Antibody variants against a PylC N-terminal domain-containing protein

The target is a PylC N-terminal domain-containing protein: MIVLITAASTAKAYQVKGTITAGEILLGDYEELPQVMINAGKMIILPSPKSAAYIHEMLALCLDKNITVIYPLRNIEMQLLKEAQLLYDEYGININYVADGL

The starting antibody Fv, numbered sequentially along each chain, is: VH: QVQLVQSGAEVKKPGASVKVSCKGSGYTFTDHAMHWVRQAPGQRLEWIGEILPKYGATYYNQKFKGRVTLTVDISASTAYMELSSLRSEDTAVYYCARLLRVSDTIALLDVWGQGTLVTVSS VL: DVVMTQSPLSLPVTPGEPASISCRSSQSLVYSDGNSPLNWYLQKPGQSPQLLIYGASNRFSGVPDRFSGSGSGTDFTLKISRVEAEDVGVYYCMQSFSHPLTFGQGTKVEIK

In silico complex, binder last:
Amino acid sequence: MIVLITAASTAKAYQVKGTITAGEILLGDYEELPQVMINAGKMIILPSPKSAAYIHEMLALCLDKNITVIYPLRNIEMQLLKEAQLLYDEYGININYVADGL
Amino acid sequence: QVQLVQSGAEVKKPGASVKVSCKGSGYTFTDHAMHWVRQAPGQRLEWIGEILPKYGATYYNQKFKGRVTLTVDISASTAYMELSSLRSEDTAVYYCARLLRVSDTIALLDVWGQGTLVTVSS
Amino acid sequence: DVVMTQSPLSLPVTPGEPASISCRSSQSLVYSDGNSPLNWYLQKPGQSPQLLIYGASNRFSGVPDRFSGSGSGTDFTLKISRVEAEDVGVYYCMQSFSHPLTFGQGTKVEIK
């Protein structure tokens, strides 16, 4: 089970990571990430939430990476993924929301 | 020293609700998820769910979905588990347990409360 | 759900002798770094569970070195090299690979 935490360029991503129980943690962001972390497989580049195809691009990424849980940390990511809740549920992908989005 | 202290034993009738508290001390309460696990007499341990205190995010065992609610009071460093529509099968000792994450791939329940006996009888 | 199966369910032992407890999962519990999120707990009579082993083979702080864990994937073992009277109780394996977290049936260790 792989757990994706978004906004990997922020301190909040690491704070959320410290509280998660099940799964292997993968950090990701659509903003710039350190190449060393990408090369190590610790971080991945995410689709931009400004893309018209964001919901489907993110779903395809989750399927390709075997991600079954998402912690979207930016408000725009949360907003878009809430609209796609039923679609992600069909593929067995849980979206966990934290209270204070970025 | 890290400690989890739970509320006392409860006796309930079928159909009632119970709310068990778990107060944490000796650590930063919001840095660790809180888990709830129960054990019916002579049975294995059974995971109920978890809550991330800082964010309020919850994850429930599907077996209890719709009957269990996990909450926290951060100012009191206290977690709560409420179980509704009680049945005789819910008679168990209920434990809280603190998560400790040590790496991207290792997380464990390192400190447990003393347990709270909930007895459901008519 | 990941089903955890322990054997034996009852293990009478003579003090000073070794003991071995098996735990098998219904699916592989291996992360990309080779770690298995398999934990062992002891519940002494009248007490809450206490952590012995985490990540299949790592001894938790303060746990005597007579306790050791091994295994990966689907098959895991807890060994006690020399059983002492204080080691009586029920031993549980638990997986934190996926939700829901699940425990084995328990192995009751007692002095014969």

All structures and outcomes here are computed predictions, and none has been checked by experiment.

1. Heavy His35Leu/Glu50Asn/Arg101Gln comes out far behind the starting baseline in the prediction. All three original side chains hydrogen-bond to target Thr21, and heavy Arg101 also bonds to the backbone of target Lys17 and Ile20. Leucine has no polar group, and asparagine and glutamine are shorter than what they replace, so this network probably comes apart. The variant cannot be placed reliably on the target, and no single mutation can be blamed.

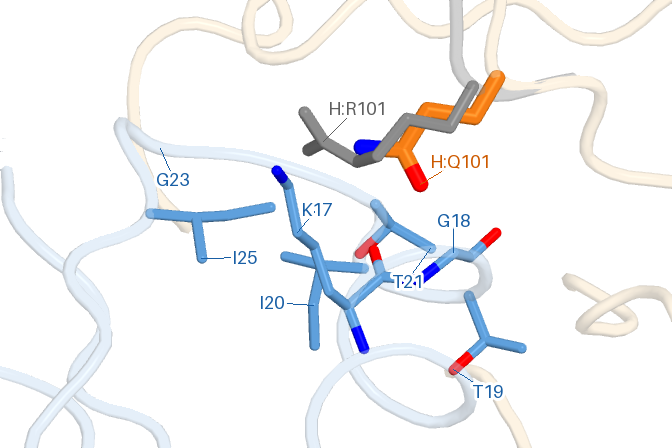
Heavy Arg101Gln near target Lys17, Ile20 and Thr21, with the old side chain gray, the new one orange and target residues blue. Here and below, any dashes link polar atoms that lie close in one sampled model; the description keeps to bonds found in a majority of the models.

2. Heavy Asp31Lys with light Tyr31Arg also falls far behind. In the baseline, heavy Asp31 grazes target Gly18 and Thr19, while light Tyr31 lies against target Gly23 and Glu24 and hydrogen-bonds to the glycine's backbone. Both mutations add positive charge, which may suit the lysine-bearing target helix poorly, but the modelled complex is too uncertain to show this.

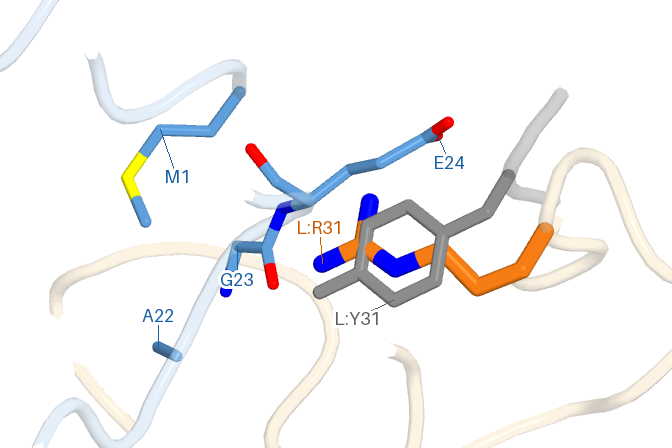
Light Tyr31Arg beside target Ala22, Gly23 and Glu24.

3. Heavy Lys54Leu with light Tyr31His comes out far ahead and becomes the baseline. Heavy Leu54 settles against target Gln15, which the lysine only brushed, and heavy Asp31 gains a hydrogen bond to the same glutamine. Light His31 stays against target Gly23 and Glu24 but lacks the tyrosine's hydrogen bond. Also lost are the contacts of heavy Tyr55 with target Lys12 and heavy Tyr59 with target Asn96, and the bond from heavy Arg101 to target Lys17. A better fit around target Gln15 plausibly outweighs these losses, though this variant does not separate the mutations.

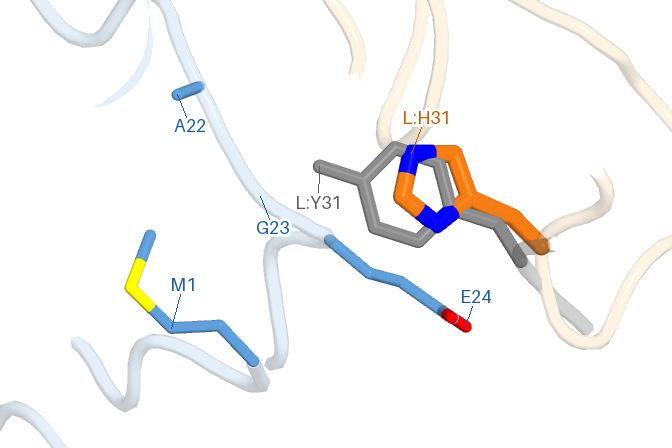
Light Tyr31His beside target Ala22, Gly23 and Glu24.

4. With heavy His35Asn/Leu99His, the prediction drops far behind the baseline. Heavy His35 hydrogen-bonds to target Thr21, and heavy Leu99 covers target Thr19, Ile20 and Thr21, where the helix runs into a loop. No dependable binding geometry emerges. Shortening the hydrogen-bond partner while making its hydrophobic neighbour polar probably spoils the pocket around the loop's threonine.

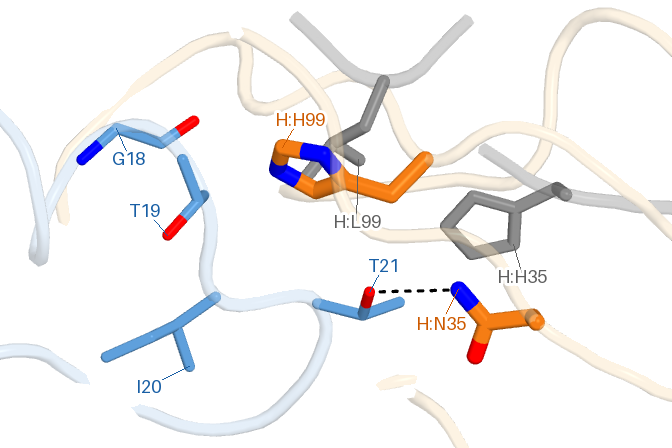
Heavy His35Asn/Leu99His with target Gly18 through Thr21.

5. Heavy Asp31Lys/Leu54Lys with light Ala56Gly lands far behind. The heavy mutations replace a hydrogen-bond partner and a packing partner of target Gln15 with lysines, whereas light Ala56 has no consistent contact to lose. The new contacts cannot be read with confidence. Heavy Asp31Lys is shared with variant 2, which makes it a suspect, although it is isolated in neither.

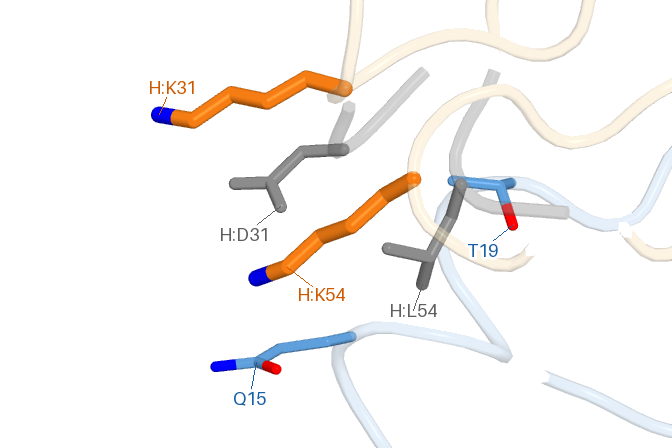
Heavy Asp31Lys/Leu54Lys with target Gln15 and Thr19.

6. Heavy Ala57Gln with light His31Tyr/Ser96Thr moves ahead, and all three mutations are carried forward. Light Tyr31 recovers its hydrogen bond to the backbone of target Gly23. Light Thr96, a methyl group larger than serine, rests against target Thr21, where contact had been marginal, and heavy Gln57 just reaches target Asn96. Light Phe97 gives up its backbone bond to target Gly23. Closer enclosure of the target loop may explain the gain, but the credit belongs to the set.

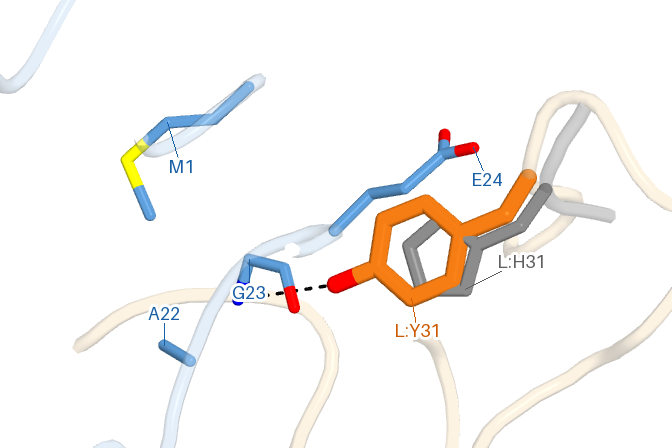
Light His31Tyr beside target Ala22, Gly23 and Glu24.

7. Heavy Leu52Ile comes out ahead in the prediction and joins the baseline. Both isomers sit against target Thr19. Nearby, heavy Tyr55 trades contact with target Val16 for target Tyr71, and across the site light His99 eases off target Ala22. Moving the side-chain branch closer to the backbone may adjust how CDR-H2 sits, though the contacts do not clearly say why that is preferred.

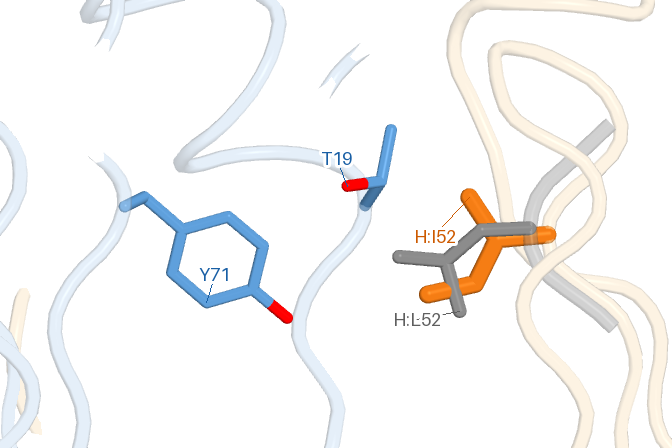
Heavy Leu52Ile with target Thr19 and Tyr71.

8. Light Leu101Lys puts the design far behind. Lysine lies against target Thr21 just as leucine does, and heavy Arg101 even regains its bond to the backbone of target Lys17, so the contacts alone do not explain the result. The likely cost is burying a charge: the lysine would shed water beside the threonine and gain no salt bridge to the target in return.

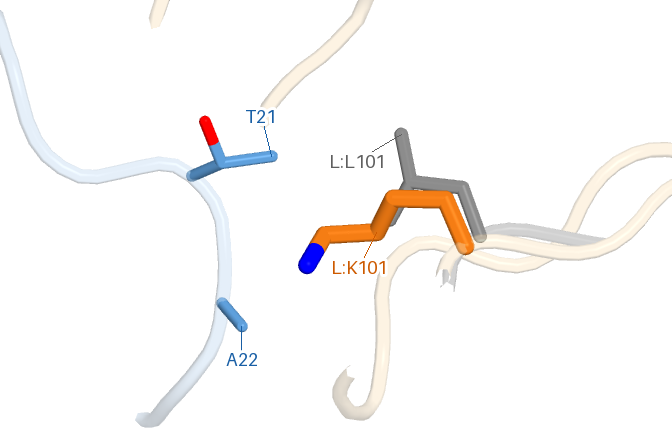
Light Leu101Lys with target Thr21 and Ala22.

9. Heavy Leu54Lys, on its own, comes out behind. The lysine hydrogen-bonds to target Gln15 instead of packing against it, while heavy Asp31 loses its bond to that glutamine and heavy Tyr55 leaves target Tyr71. Light His99 returns to target Ala22. The new hydrogen bond therefore looks like an exchange with no net benefit, and it brings positive charge near target Lys12. This supports a contribution from the leucine in variant 3.

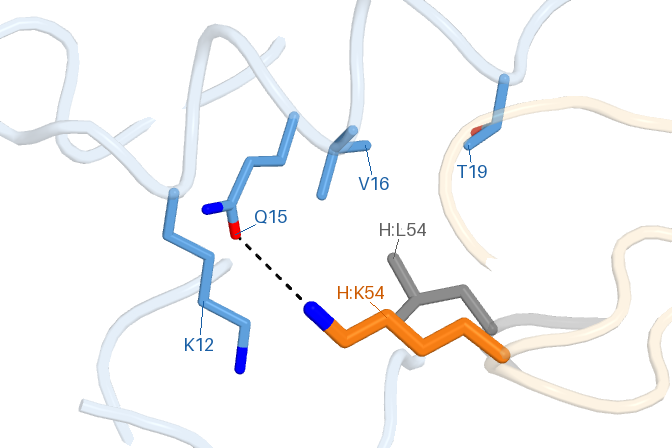
Heavy Leu54Lys with target Lys12, Gln15, Val16 and Thr19.

10. Heavy Ile52Leu/Asp104Thr/Ala107Gly trails the baseline by a wide margin. Heavy Thr104 keeps the backbone pairing and packing with target Ile25 but cannot make the aspartate's salt bridges to target Lys17 and Lys42. Heavy Gly107 lacks the methyl that met target Thr21, and heavy Leu52, still against target Thr19, undoes the favorable change of variant 7. Lost charge pairing is an appealing explanation, but all three mutations could contribute.

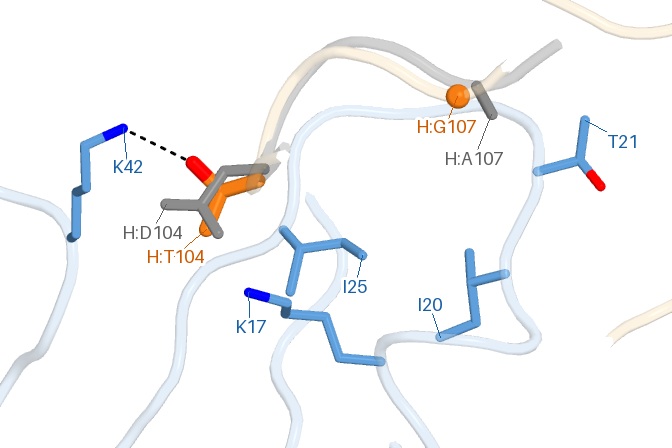
Heavy Asp104Thr/Ala107Gly with target Lys17, Thr21, Ile25 and Lys42.

11. Light Phe97His finishes about level, and the baseline stays. The phenylalanine only skims target Ala22 and Gly23. With histidine, a backbone-to-backbone hydrogen bond to that glycine forms, and light His99 closes on target Ala22. Neither brings an evident gain, and the identity of the ring seems to matter little, perhaps because this position works mainly through its backbone.

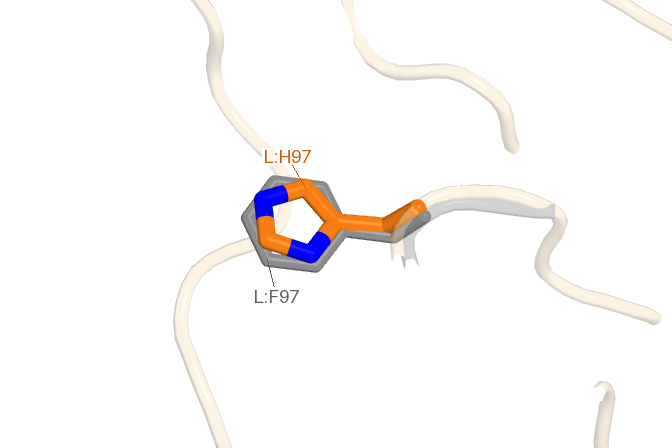
Light Phe97His, with no target residue close enough to be drawn.

12. The prediction places heavy Ser103Tyr behind. Either side chain makes only glancing contact with target Lys17, and the losses appear in the neighbours. Heavy Asp104 no longer pairs with or rests against target Ile25, and heavy Arg101 lifts off target Gly18, although light His99 gains contact with target Ala22. The bulky ring probably shifts CDR-H3 out of its fit along the target strand.

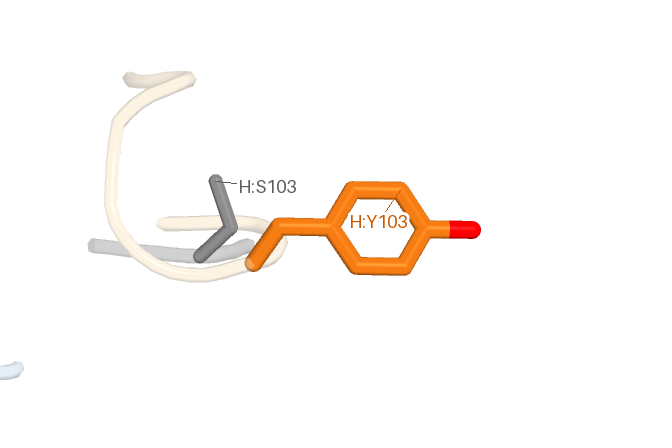
Heavy Ser103Tyr, with no target residue near enough to appear.

13. Heavy Leu99Val/Ala107Tyr with light Phe97Ile ends up far behind. Heavy Leu99 and Ala107 both touch target Thr21 in the baseline, whereas light Phe97 is peripheral. Valine would shorten one wall of the pocket, and tyrosine could crowd a space that suits a methyl. This remains an inference, since the model finds no trustworthy arrangement for the complex.

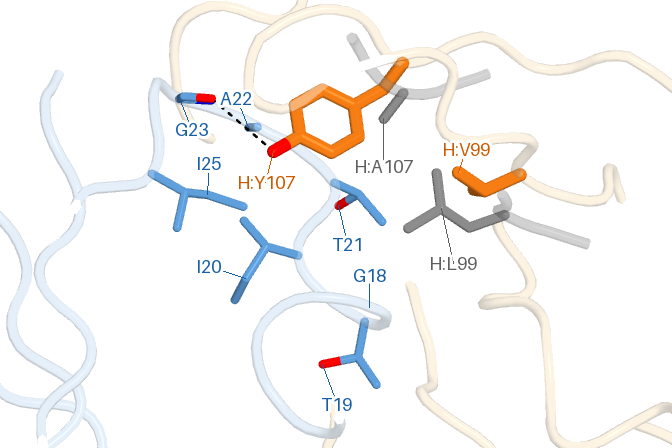
Heavy Leu99Val/Ala107Tyr with target Gly18 through Gly23 and Ile25.

14. Heavy His35Thr with light Leu101Tyr likewise comes out far behind. Both original residues contact target Thr21, the histidine with a hydrogen bond as well. Threonine may be too short to keep that bond and tyrosine too large for the leucine's place, but the variant's position on the target is too uncertain to tell.

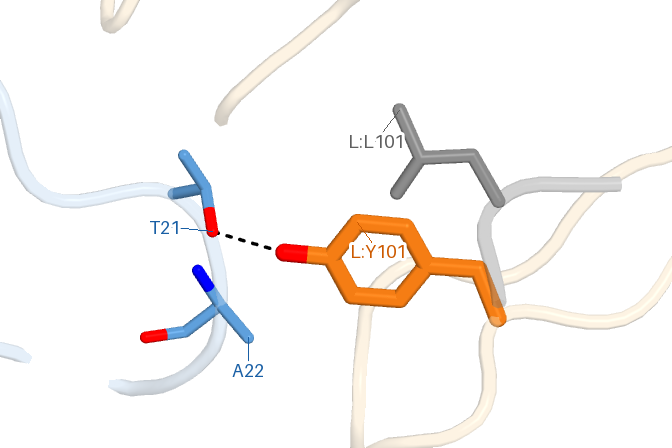
Light Leu101Tyr with target Thr21 and Ala22.

15. Light Tyr31Arg alone runs about even with the baseline and is not kept. Arginine preserves the packing against target Gly23 and Glu24, loses the hydrogen bond to the glycine's backbone and forms no salt bridge with the glutamate. Light His99 picks up target Ala22. This tolerance points toward heavy Asp31Lys as the trouble in variant 2, with the caution that the baseline has since changed.

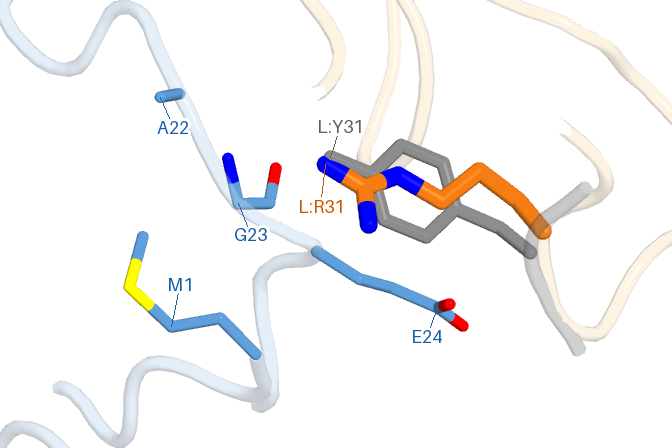
Light Tyr31Arg beside target Met1, Ala22, Gly23 and Glu24.

16. Heavy Thr30Tyr/Ala33Ser/Leu99Val falls far behind in the prediction. Heavy Tyr30 stays at the fringe of target Gln15 and Thr19, heavy Ser33 adds a hydrogen bond to target Thr21, and light His99 meets target Ala22. Heavy Val99, however, holds only target Thr21, letting go of Thr19 and Ile20. That lost packing is a plausible cause, since variants 4 and 13 also replace this leucine and fare badly, though always alongside other mutations.

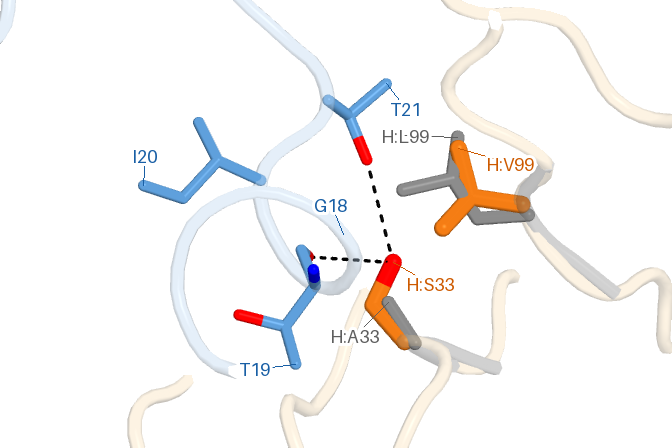
Heavy Ala33Ser/Leu99Val with target Gly18 through Thr21.

17. Light Thr96His/His99Trp comes out behind. Light His96 exchanges packing against target Thr21 for a bond to its backbone, and light Trp99 spreads over target Met1 and Ala22, where the histidine made little contact. Hydrogen bonds also form from heavy Tyr59 to target Tyr71 and from light Phe97 to target Gly23, but heavy Ala107 loses target Thr21. Snug packing around that threonine may be worth more than added contacts at the rim.

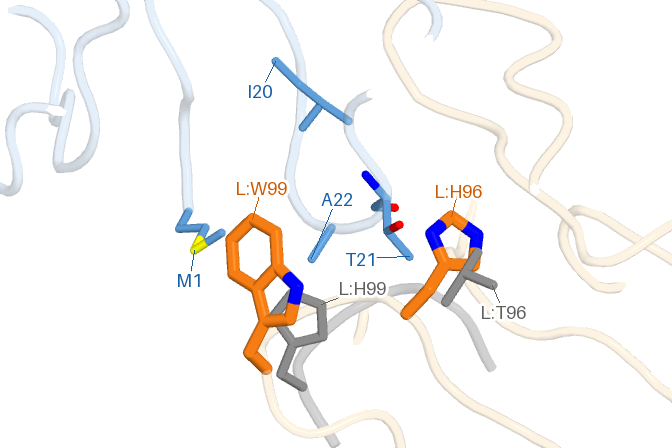
Light Thr96His/His99Trp with target Met1, Ile20, Thr21 and Ala22.

The best design overall is variant 7, which carries heavy Leu52Ile/Lys54Leu/Ala57Gln and light Ser96Thr. It comes out far ahead of the start, with a confidently predicted interface. Its sequence is: VH: QVQLVQSGAEVKKPGASVKVSCKGSGYTFTDHAMHWVRQAPGQRLEWIGEIIPLYGQTYYNQKFKGRVTLTVDISASTAYMELSSLRSEDTAVYYCARLLRVSDTIALLDVWGQGTLVTVSS VL: DVVMTQSPLSLPVTPGEPASISCRSSQSLVYSDGNSPLNWYLQKPGQSPQLLIYGASNRFSGVPDRFSGSGSGTDFTLKISRVEAEDVGVYYCMQTFSHPLTFGQGTKVEIK

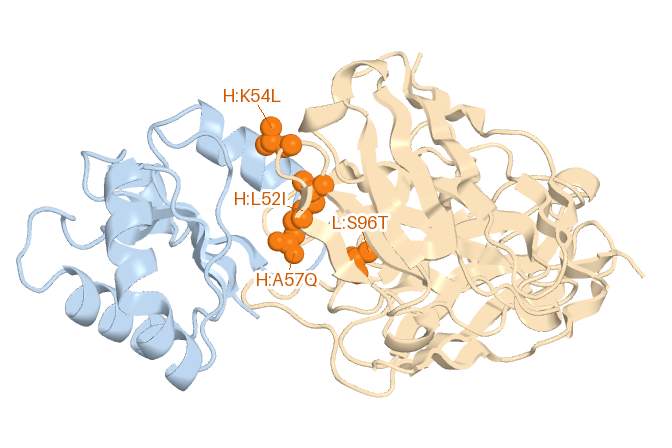
The whole final complex, with the target pale blue, the binder pale orange and the side chains that differ from the start as orange spheres.

Above all, the predictions favor a close-fitting pocket for target Thr21. Heavy His35 and Glu50 supply hydrogen bonds, while heavy Leu99, the small heavy Ala107, light Thr96 and light Leu101 supply packing. Around the pocket, heavy Arg101 bonds to the backbone of the target loop, and the acidic heavy Asp104 meets target Lys17 and Lys42 while pairing its backbone with target Ile25.

Along the target helix, they favor aliphatic side chains, with heavy Ile52 on target Thr19 and heavy Leu54 on target Gln15, which also hydrogen-bonds to heavy Asp31. Heavy Tyr55 extends the contact to target Tyr71 and Val98. On the other side, light Ser32 and heavy Thr105 hold target Glu24, and there is some latitude: arginine can stand in for light Tyr31, or histidine for light Phe97.

The predictions disfavor lysine at light 101 or heavy 54 and tyrosine at heavy 103. From combined mutations only, they also argue against lysine at heavy 31, removing the charge at heavy 104, and shrinking or enlarging the final pocket's lining. Extra hydrogen bonds do not appear to compensate for lost packing at target Thr19 through Thr21.